The starting design is a nanobody of 121 residues, modelled against the 50S ribosomal protein L22 of Candidatus Phycorickettsia trachydisci.

Target: MTMDQELVRASSRMIKTTTRKLGLMATTIRGMKVAEAEKFLSFSPRQNLALQVKKCLSSAIANAQNNFGLDIDTLFVQTVSVGKGAAFKRFVARGRGKAASITRNFSNLYITLGKKE

Starting design: QVQLQESGGGLVQPGGSLRLSCAASGRIFSDYAMSWFRQAPGKEREFVAVALWIFGFTFYADSVQGRFTVSRDDAKNTVYLQMNSLKPEDTAVYYCAIRRIPLPYGPTDYWGQGTQVTVSA

Backbone model:
């Protein structure tokens, strides 16, 4: 198996969202050519979420071009993984010295590009 | 778990139409993505269409945009791909896929067995 010949990776960590939301958006692009994936993300109704995925995808494309000289037209999204990142509690004042706890969730995104022959 | 069964493929002349069905067993809810992919002999599987029902959004590959339409019947837990103005280039095995978002780990895909679509005179 020659997967390592044609795999280019990128990751983006500390994306401010839950794994469910990120996962649905990000995994949709698996199997698409990179141009299709970028178009899908650009037309997505969840612009902020799609932008985070697009940034990670753009990093993977840049890595493919810069590190391996690969033609973008031959690249496709081979794998997408989403993992739970940090979760932080944040305390917010509620008046009269009281505070409430809120949780801020972060997620990690991992993209691997493959090359078609 | 979820099992998918495609149907509706067959032989059709260029310019003709077919409607593919993807019947899902198990628990399917609006927070999954349902996709269509196809694979011609000797080629890698390629994207055709996707629906993100929870976002009210559908998206198509450029090669099928304007000719193919994804729809669903929630009562039957079934997704359809209406294929119009078929071309010989559309000849392939068509696969339905569901992309589940498992917790806490990465997404899990479920694939159907595929249905053959052949467009020739």
């Amino acid at each position: 198996m020659t997967m390592d010949q044609e795999l280019v990776r990128a990751s983006s960590r500390m994306i401010k969202t839950t794994t469910r939301k990120l996962g649905l958006m990000a995994t949709t692009i698996r199997g698409m050519k990179v141009a299709e994936a970028e178009k899908f993300l650009s037309f997505s109704p969840r612009q902020n979420l799609a932008l985070q995925v697009k940034k990670c995808l753009s990093s993977a494309i840049a890595n493919a071009q810069n590190n391996f000289g690969l033609d973008i037209d031959t690249l496709f999204v081979q794998t997408v993984s989403v993992g739970k990142g940090a979760a932080f509690k944040r305390f917010v004042a509620r008046g009269r010295g009281k505070a409430a706890s809120i949780t801020r969730n972060f997620s990690n995104l991992y993209i691997t590009l493959g090359k078609k022959e | 778990q979820v099992q998918l069964q495609e149907s509706g493929g067959g032989l059709v002349q260029p310019g003709g139409s077919l409607r593919l069905s993807c019947a899902a067993s198990g628990r399917i809810f609006s927070d999954y993505a349902m996709s269509w992919f196809r694979q011609a002999p000797g080629k890698e599987r390629e994207f055709v269409a996707v629906a993100l029902w929870i976002f009210g959004f559908t998206f198509y590959a450029d090669s099928v945009q304007g000719r193919f339409t994804v729809s669903r019947d929630d009562a039957k837990n079934t997704v359809y791909l209406q294929m119009n103005s078929l071309k010989p280039e559309d000849t392939a095995v068509y696969y339905c896929a569901i992309r589940r978002i498992p917790l806490p780990y990465g997404p899990t895909d479920y694939w159907g067995q595929g249905t053959q679509v052949t467009v020739s005179a």

Residues are numbered sequentially along each chain, not by an antibody scheme. All structures and binding effects here are computed, and none has been measured.

The binder's CDR2 lays hydrophobic side chains on a largely helical patch that includes the target's L24, T28, F40 and F43. CDR3 reaches the target's R20, G23, L24, T27 and R30. The binder's D31, D62 and D109 form salt bridges with the target's R20, K39 and R30, respectively. Each mutant is compared with the parent, the best design so far, and all swaps are in the binder.

Problem: CDR2's F55 rests on the target's L24 and R46. In CDR3, Y105 has no stable contact and G106 grazes the target's V82. What follows from F to E at position 55, Y to L at 105 and G to N at 106?

Solution: Predicted affinity is far lower, and the model cannot place the mutant with confidence. A charge beside the target's L24 may be costly, though the three swaps cannot be separated.

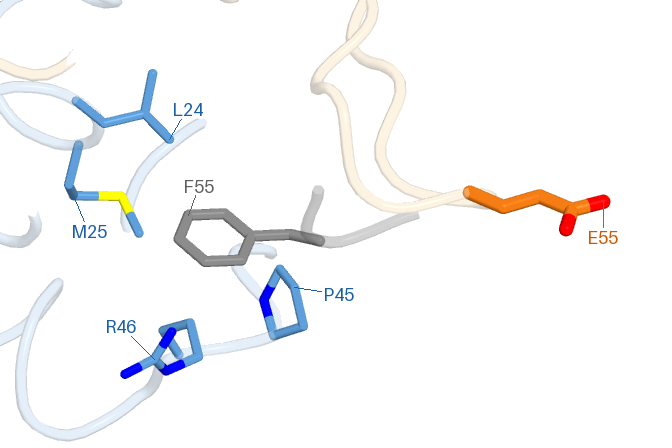
F to E at 55, overlaid on the parent's pose near L24 and R46, with the old side chain gray, the new one orange and target residues blue. Here and below, any dashes link polar atoms that lie close in one sampled model; the discussion ignores those that don't recur across predictions.

Problem: CDR1's D31 pairs with the target's R20. In CDR2, L52 touches the target's L24 and F40, while F57 covers F40, F43, S44 and P45. How does a mutant fare with D to Q at position 31, L to T at 52 and F to I at 57?

Solution: It scores far below the parent, with no reliable pose. Losing a charge pair and shrinking two hydrophobic side chains could each contribute.

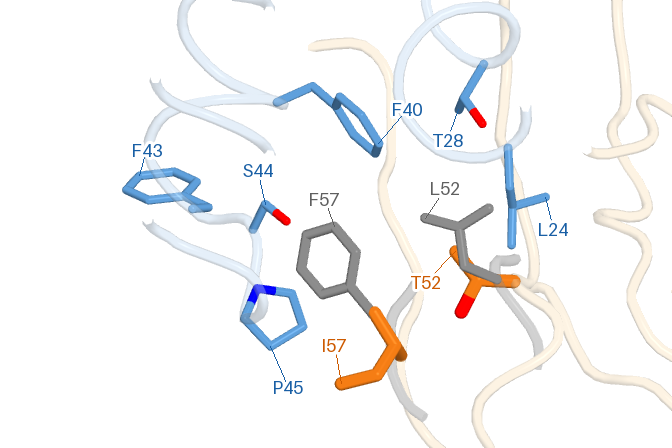
F to I at 57 and L to T at 52, overlaid on the parent's pose near target L24, F40 and F43.

Problem: Y105 has no steady partner, and D109, also in CDR3, pairs with the target's R30. What do Y to H at position 105 and D to P at 109 do?

Solution: The pair is predicted to diminish binding, and the placement becomes uncertain. Proline cannot keep the salt bridge and may distort the loop, but the histidine could matter too.

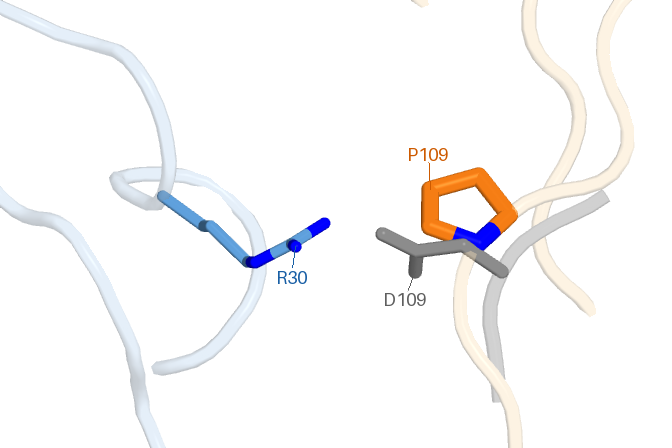
D to P at 109, with target R30.

Problem: F57 lies on the target's F40 to P45 stretch, CDR3's I101 meets R20, G23 and L24, and Y105 is free. What about F to W at position 57, I to Y at 101 and Y to F at 105?

Solution: By the model, this mutant is much less likely to bind, and it has no dependable pose. Larger rings at 57 and 101 may crowd sites that are already filled.

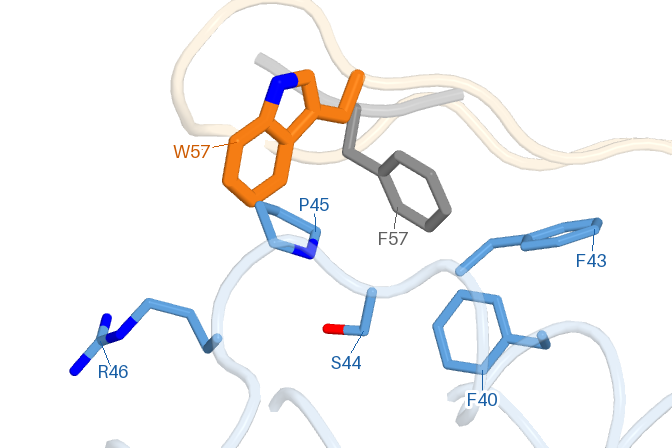
F to W at 57, overlaid on the parent's pose near target F40, F43 and P45.

Problem: I101 sits against the target's helix at R20, G23 and L24. What does I to T at position 101 do alone?

Solution: The mutant scores far below the parent and cannot be confidently placed. Threonine probably brings a hydroxyl into a spot that favors nonpolar carbon.

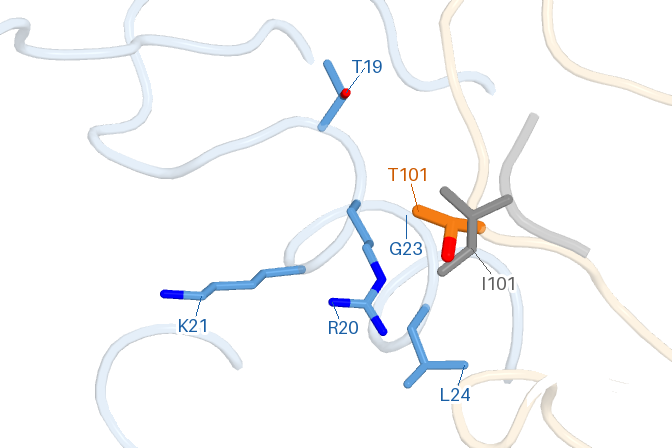
I to T at 101, overlaid on the parent's pose near target R20, G23 and L24.

Problem: CDR2's F59 lies among the target's M32, K39, F40 and F43. What is the effect of F to R at position 59?

Solution: Predicted affinity is much lower, with no trustworthy pose. Arginine likely suits these greasy neighbors poorly, and it would bring positive charge near the target's K39.

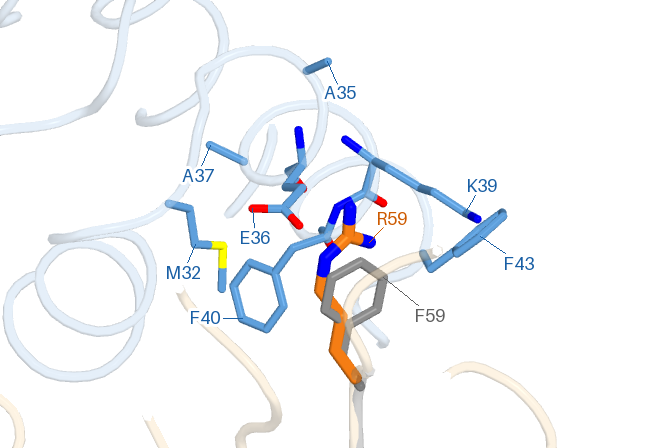
F to R at 59, overlaid on the parent's pose near target M32, K39, F40 and F43.

Problem: L52 touches the target's L24 and F40. CDR3's R99 hydrogen-bonds to the backbone of the target's T27 and R30, despite R30's like charge, and D109 pairs with R30. What happens with L to G at position 52, R to I at 99 and D to V at 109?

Solution: These swaps are predicted to diminish binding sharply, leaving the pose unresolved. Glycine probably leaves a gap, and the other new side chains cannot make polar bonds.

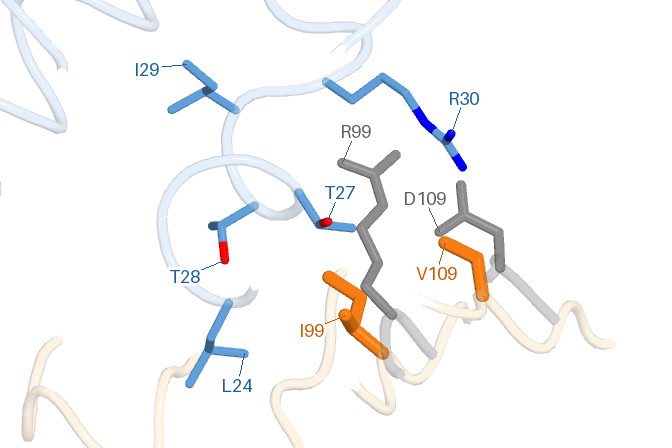
R to I at 99 and D to V at 109, with target T27 and R30.

Problem: D31 both leans on the target's R20 and forms a salt bridge with it. How does D to W at position 31 compare?

Solution: The model finds binding far less likely and settles on no clear pose. Tryptophan can stack on arginine, but that apparently does not make up for the lost charge pair or the added bulk.

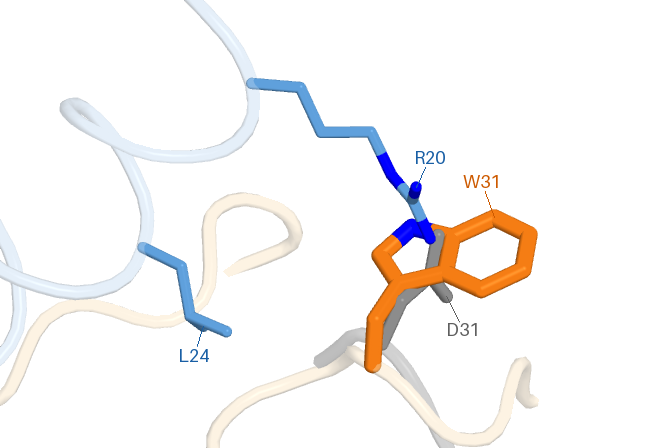
D to W at 31, overlaid on the parent's pose near target R20 and L24.

Problem: In CDR3, L103 brushes the target's T19 and P107 rests on T27. What comes of L to Y at position 103 and P to T at 107?

Solution: Predicted affinity is higher, and this mutant becomes the parent. T107 keeps the contact with the target's T27 and adds a hydrogen bond to R30, while Y103 finds no steady partner. The new bond is a plausible cause, but neither swap is tested alone.

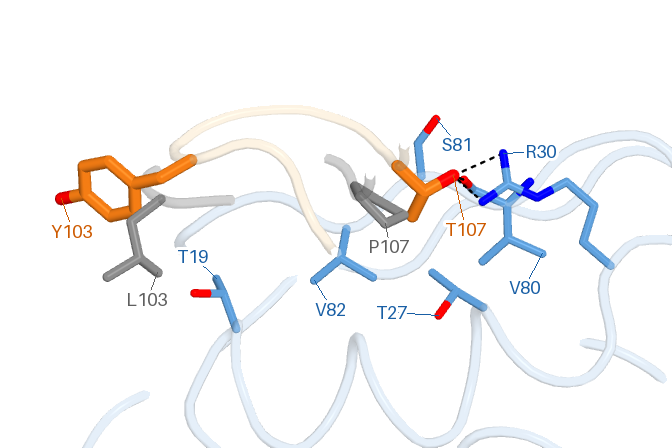
P to T at 107 and L to Y at 103, with target T19, T27 and R30.

Problem: CDR2's I54 touches the target's L24, and F55 touches L24 and R46. What do I to M at position 54 and F to Y at 55 bring?

Solution: The mutant scores about level with the parent, which stays. Y55 also reaches the target's P45, but M54 only skims L24, so a gain and a loss may cancel.

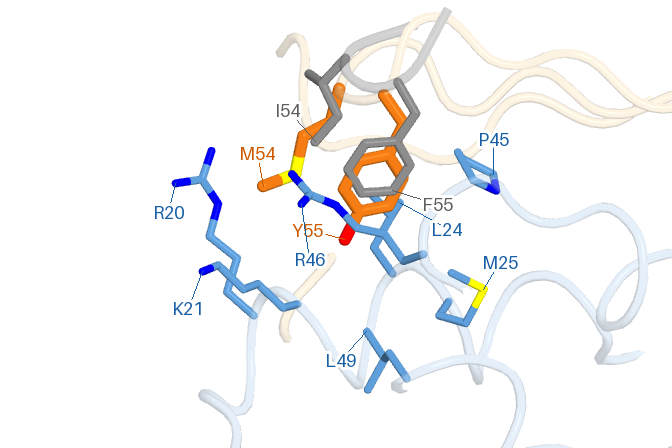
F to Y at 55 and I to M at 54, with target L24, P45 and R46.

Problem: F55 still lies against the target's L24 and R46. How does the model respond to F to W at position 55?

Solution: The swap is predicted to boost binding and is carried forward. W55 keeps those contacts and extends to the target's M25 and L49, while the binder's F59 regains contact with M32. The broader ring probably fills this hydrophobic site more completely.

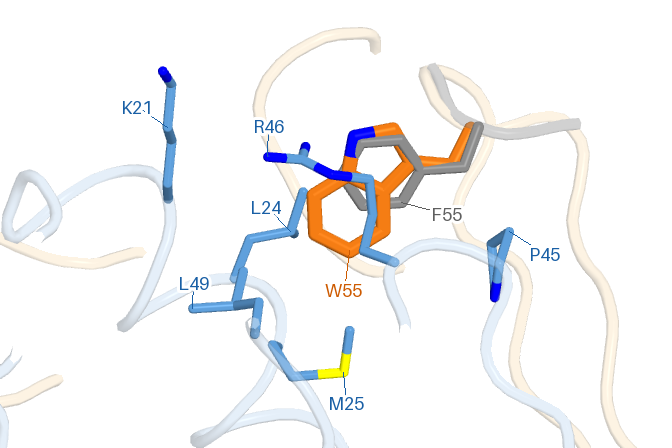
F to W at 55, with target L24, M25, R46 and L49.

Problem: D31 pairs with the target's R20, R99 bonds to the backbone of T27 and R30, and T107 touches T27 and bonds to R30. What results from D to Y at position 31, R to T at 99 and T to P at 107?

Solution: The mutant scores far below the parent, and its placement is unreliable. Several polar links are at risk together, so no one swap can be blamed.

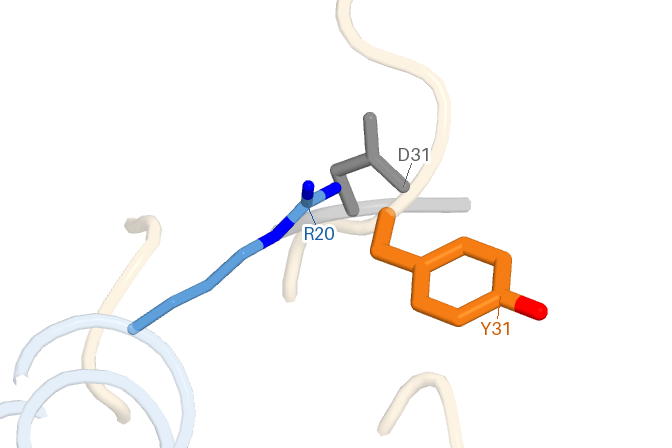
D to Y at 31, overlaid on the parent's pose near target R20.

Problem: W55 spans the target's L24, M25, R46 and L49, R99 holds the backbone of T27 and R30, and Y103 now touches K84. What about W to F at position 55, R to N at 99 and Y to S at 103?

Solution: Binding is far less likely by the model, which gives no firm pose. All three side chains shrink, and asparagine may be too short to reach the target's backbone.

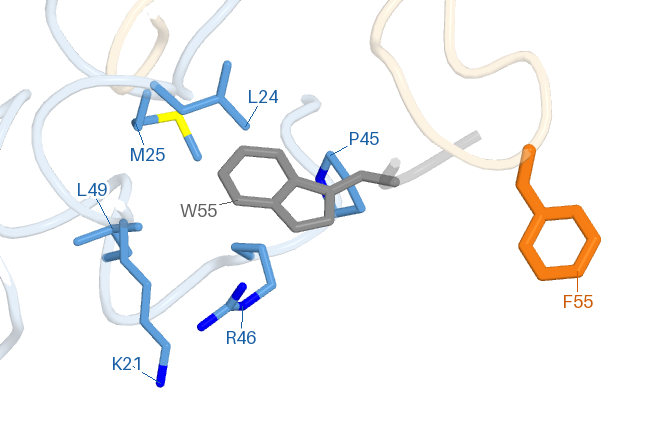
W to F at 55, overlaid on the parent's pose near target L24, M25, R46 and L49.

Problem: L52 meets the target's L24 and F40, and W55 meets L24, M25, R46 and L49. Where do L to I at position 52 and W to F at 55 leave the design?

Solution: Predicted affinity is lower. I52 adds the target's T28, but F55 falls short of L49. The binder's F59 trades M32 for F43, and R99 loses its bond to T27. The smaller ring is the likelier cause, given the earlier result for tryptophan alone.

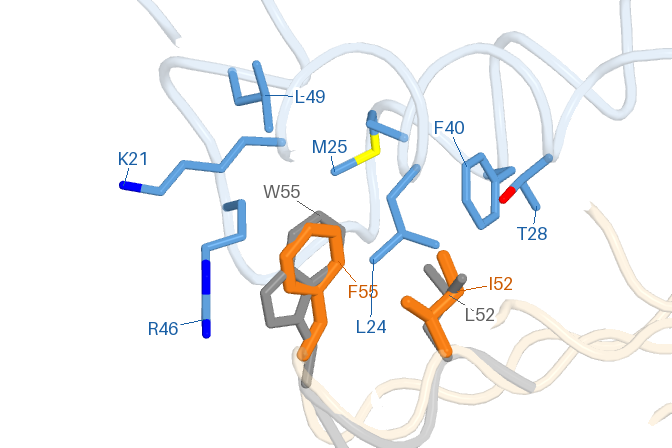
W to F at 55 and L to I at 52, with target L24, T28, F40 and L49.

Problem: L52 touches the target's L24 and F40, F57 covers F40, F43, S44 and P45, and R99 bonds to the backbone of T27 and R30. How do L to I at position 52, F to Y at 57 and R to K at 99 fare?

Solution: The mutant scores above the parent and replaces it. I52 adds the target's T28, and Y57 keeps its packing while hydrogen-bonding to the backbone of F40. K99 rests on T27 and keeps the backbone bond to R30, still near its like charge. The binder's F59 loses M32. These conservative swaps seem to refine the fit, though none can be credited alone.

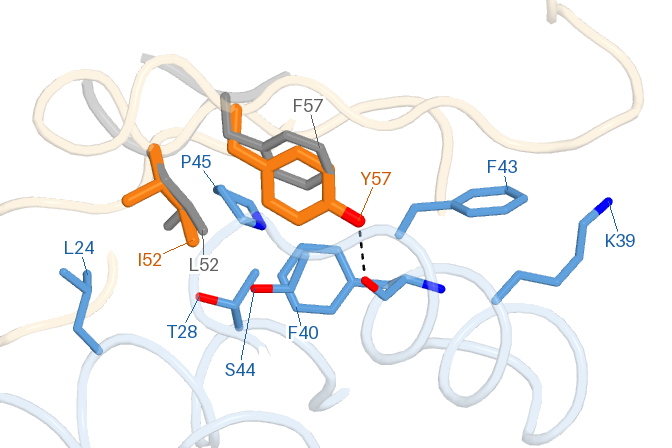
F to Y at 57 and L to I at 52, with target L24, T28, F40 and F43.

Problem: W55 sits among the target's L24, M25, R46 and L49. What does W to R at position 55 do?

Solution: It is predicted to diminish binding greatly, and no confident placement emerges. Arginine gives up the ring's packing and may be repelled by the target's R46.

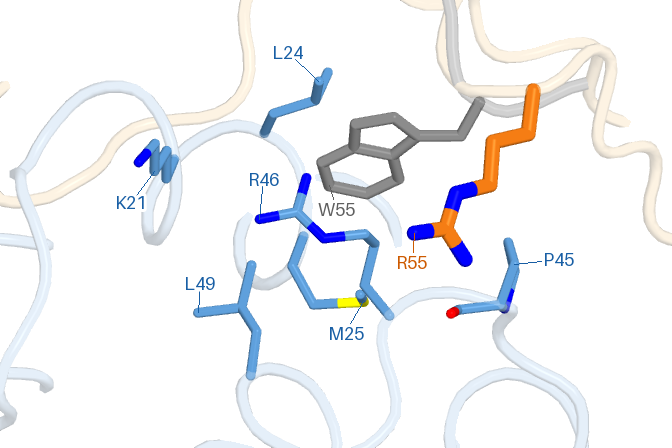
W to R at 55, overlaid on the parent's pose near target L24, M25, R46 and L49.

Problem: I101 still contacts the target's R20, G23 and L24. What follows from I to V at position 101?

Solution: Predicted affinity is essentially unchanged, so the parent stays. V101 keeps the target's R20 and G23 but loses L24. Valine and threonine are similar in shape, which suggests that polarity, more than size, explains the earlier threonine result.

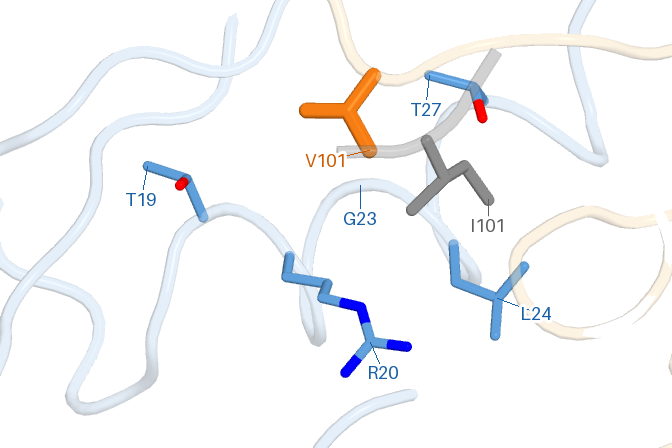
I to V at 101, with target R20, G23 and L24.

The best design overall carries I52, W55, Y57, K99, Y103 and T107. It scores far above the start, although its predicted interface is only moderately confident.

Final design: QVQLQESGGGLVQPGGSLRLSCAASGRIFSDYAMSWFRQAPGKEREFVAVAIWIWGYTFYADSVQGRFTVSRDDAKNTVYLQMNSLKPEDTAVYYCAIKRIPYPYGTTDYWGQGTQVTVSA

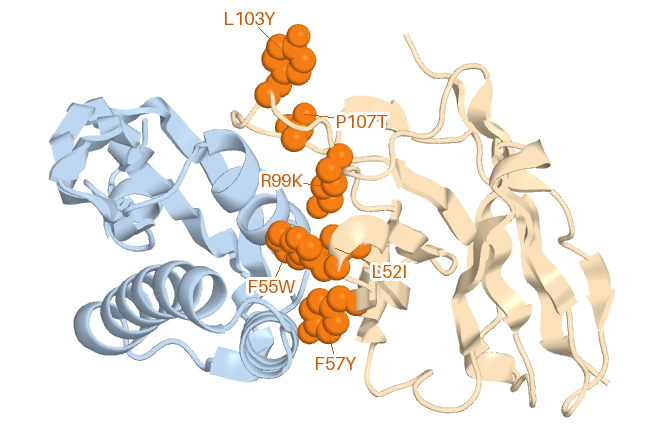
The whole final complex, with the target pale blue, the binder pale orange and the side chains that differ from the start as orange spheres.

For this target, the predictions favor a hydrophobic CDR2 over its L24, M25, T28, F40 and L49. That means a large aromatic at binder position 55, with tryptophan the best tried, an aromatic at 59 and a small nonpolar branched residue, isoleucine or valine, at CDR3 position 101. Isoleucine at 52 and tyrosine at 57 suit the same face, though they gain only as part of a group.

Around that patch, the predictions favor keeping aspartate at 31 opposite the target's R20, and they are consistent with a long hydrogen-bond donor at 99 and threonine at 107 near its T27 and R30. They argue against arginine at 55 or 59, threonine at 101 and a bulky aromatic in place of D31.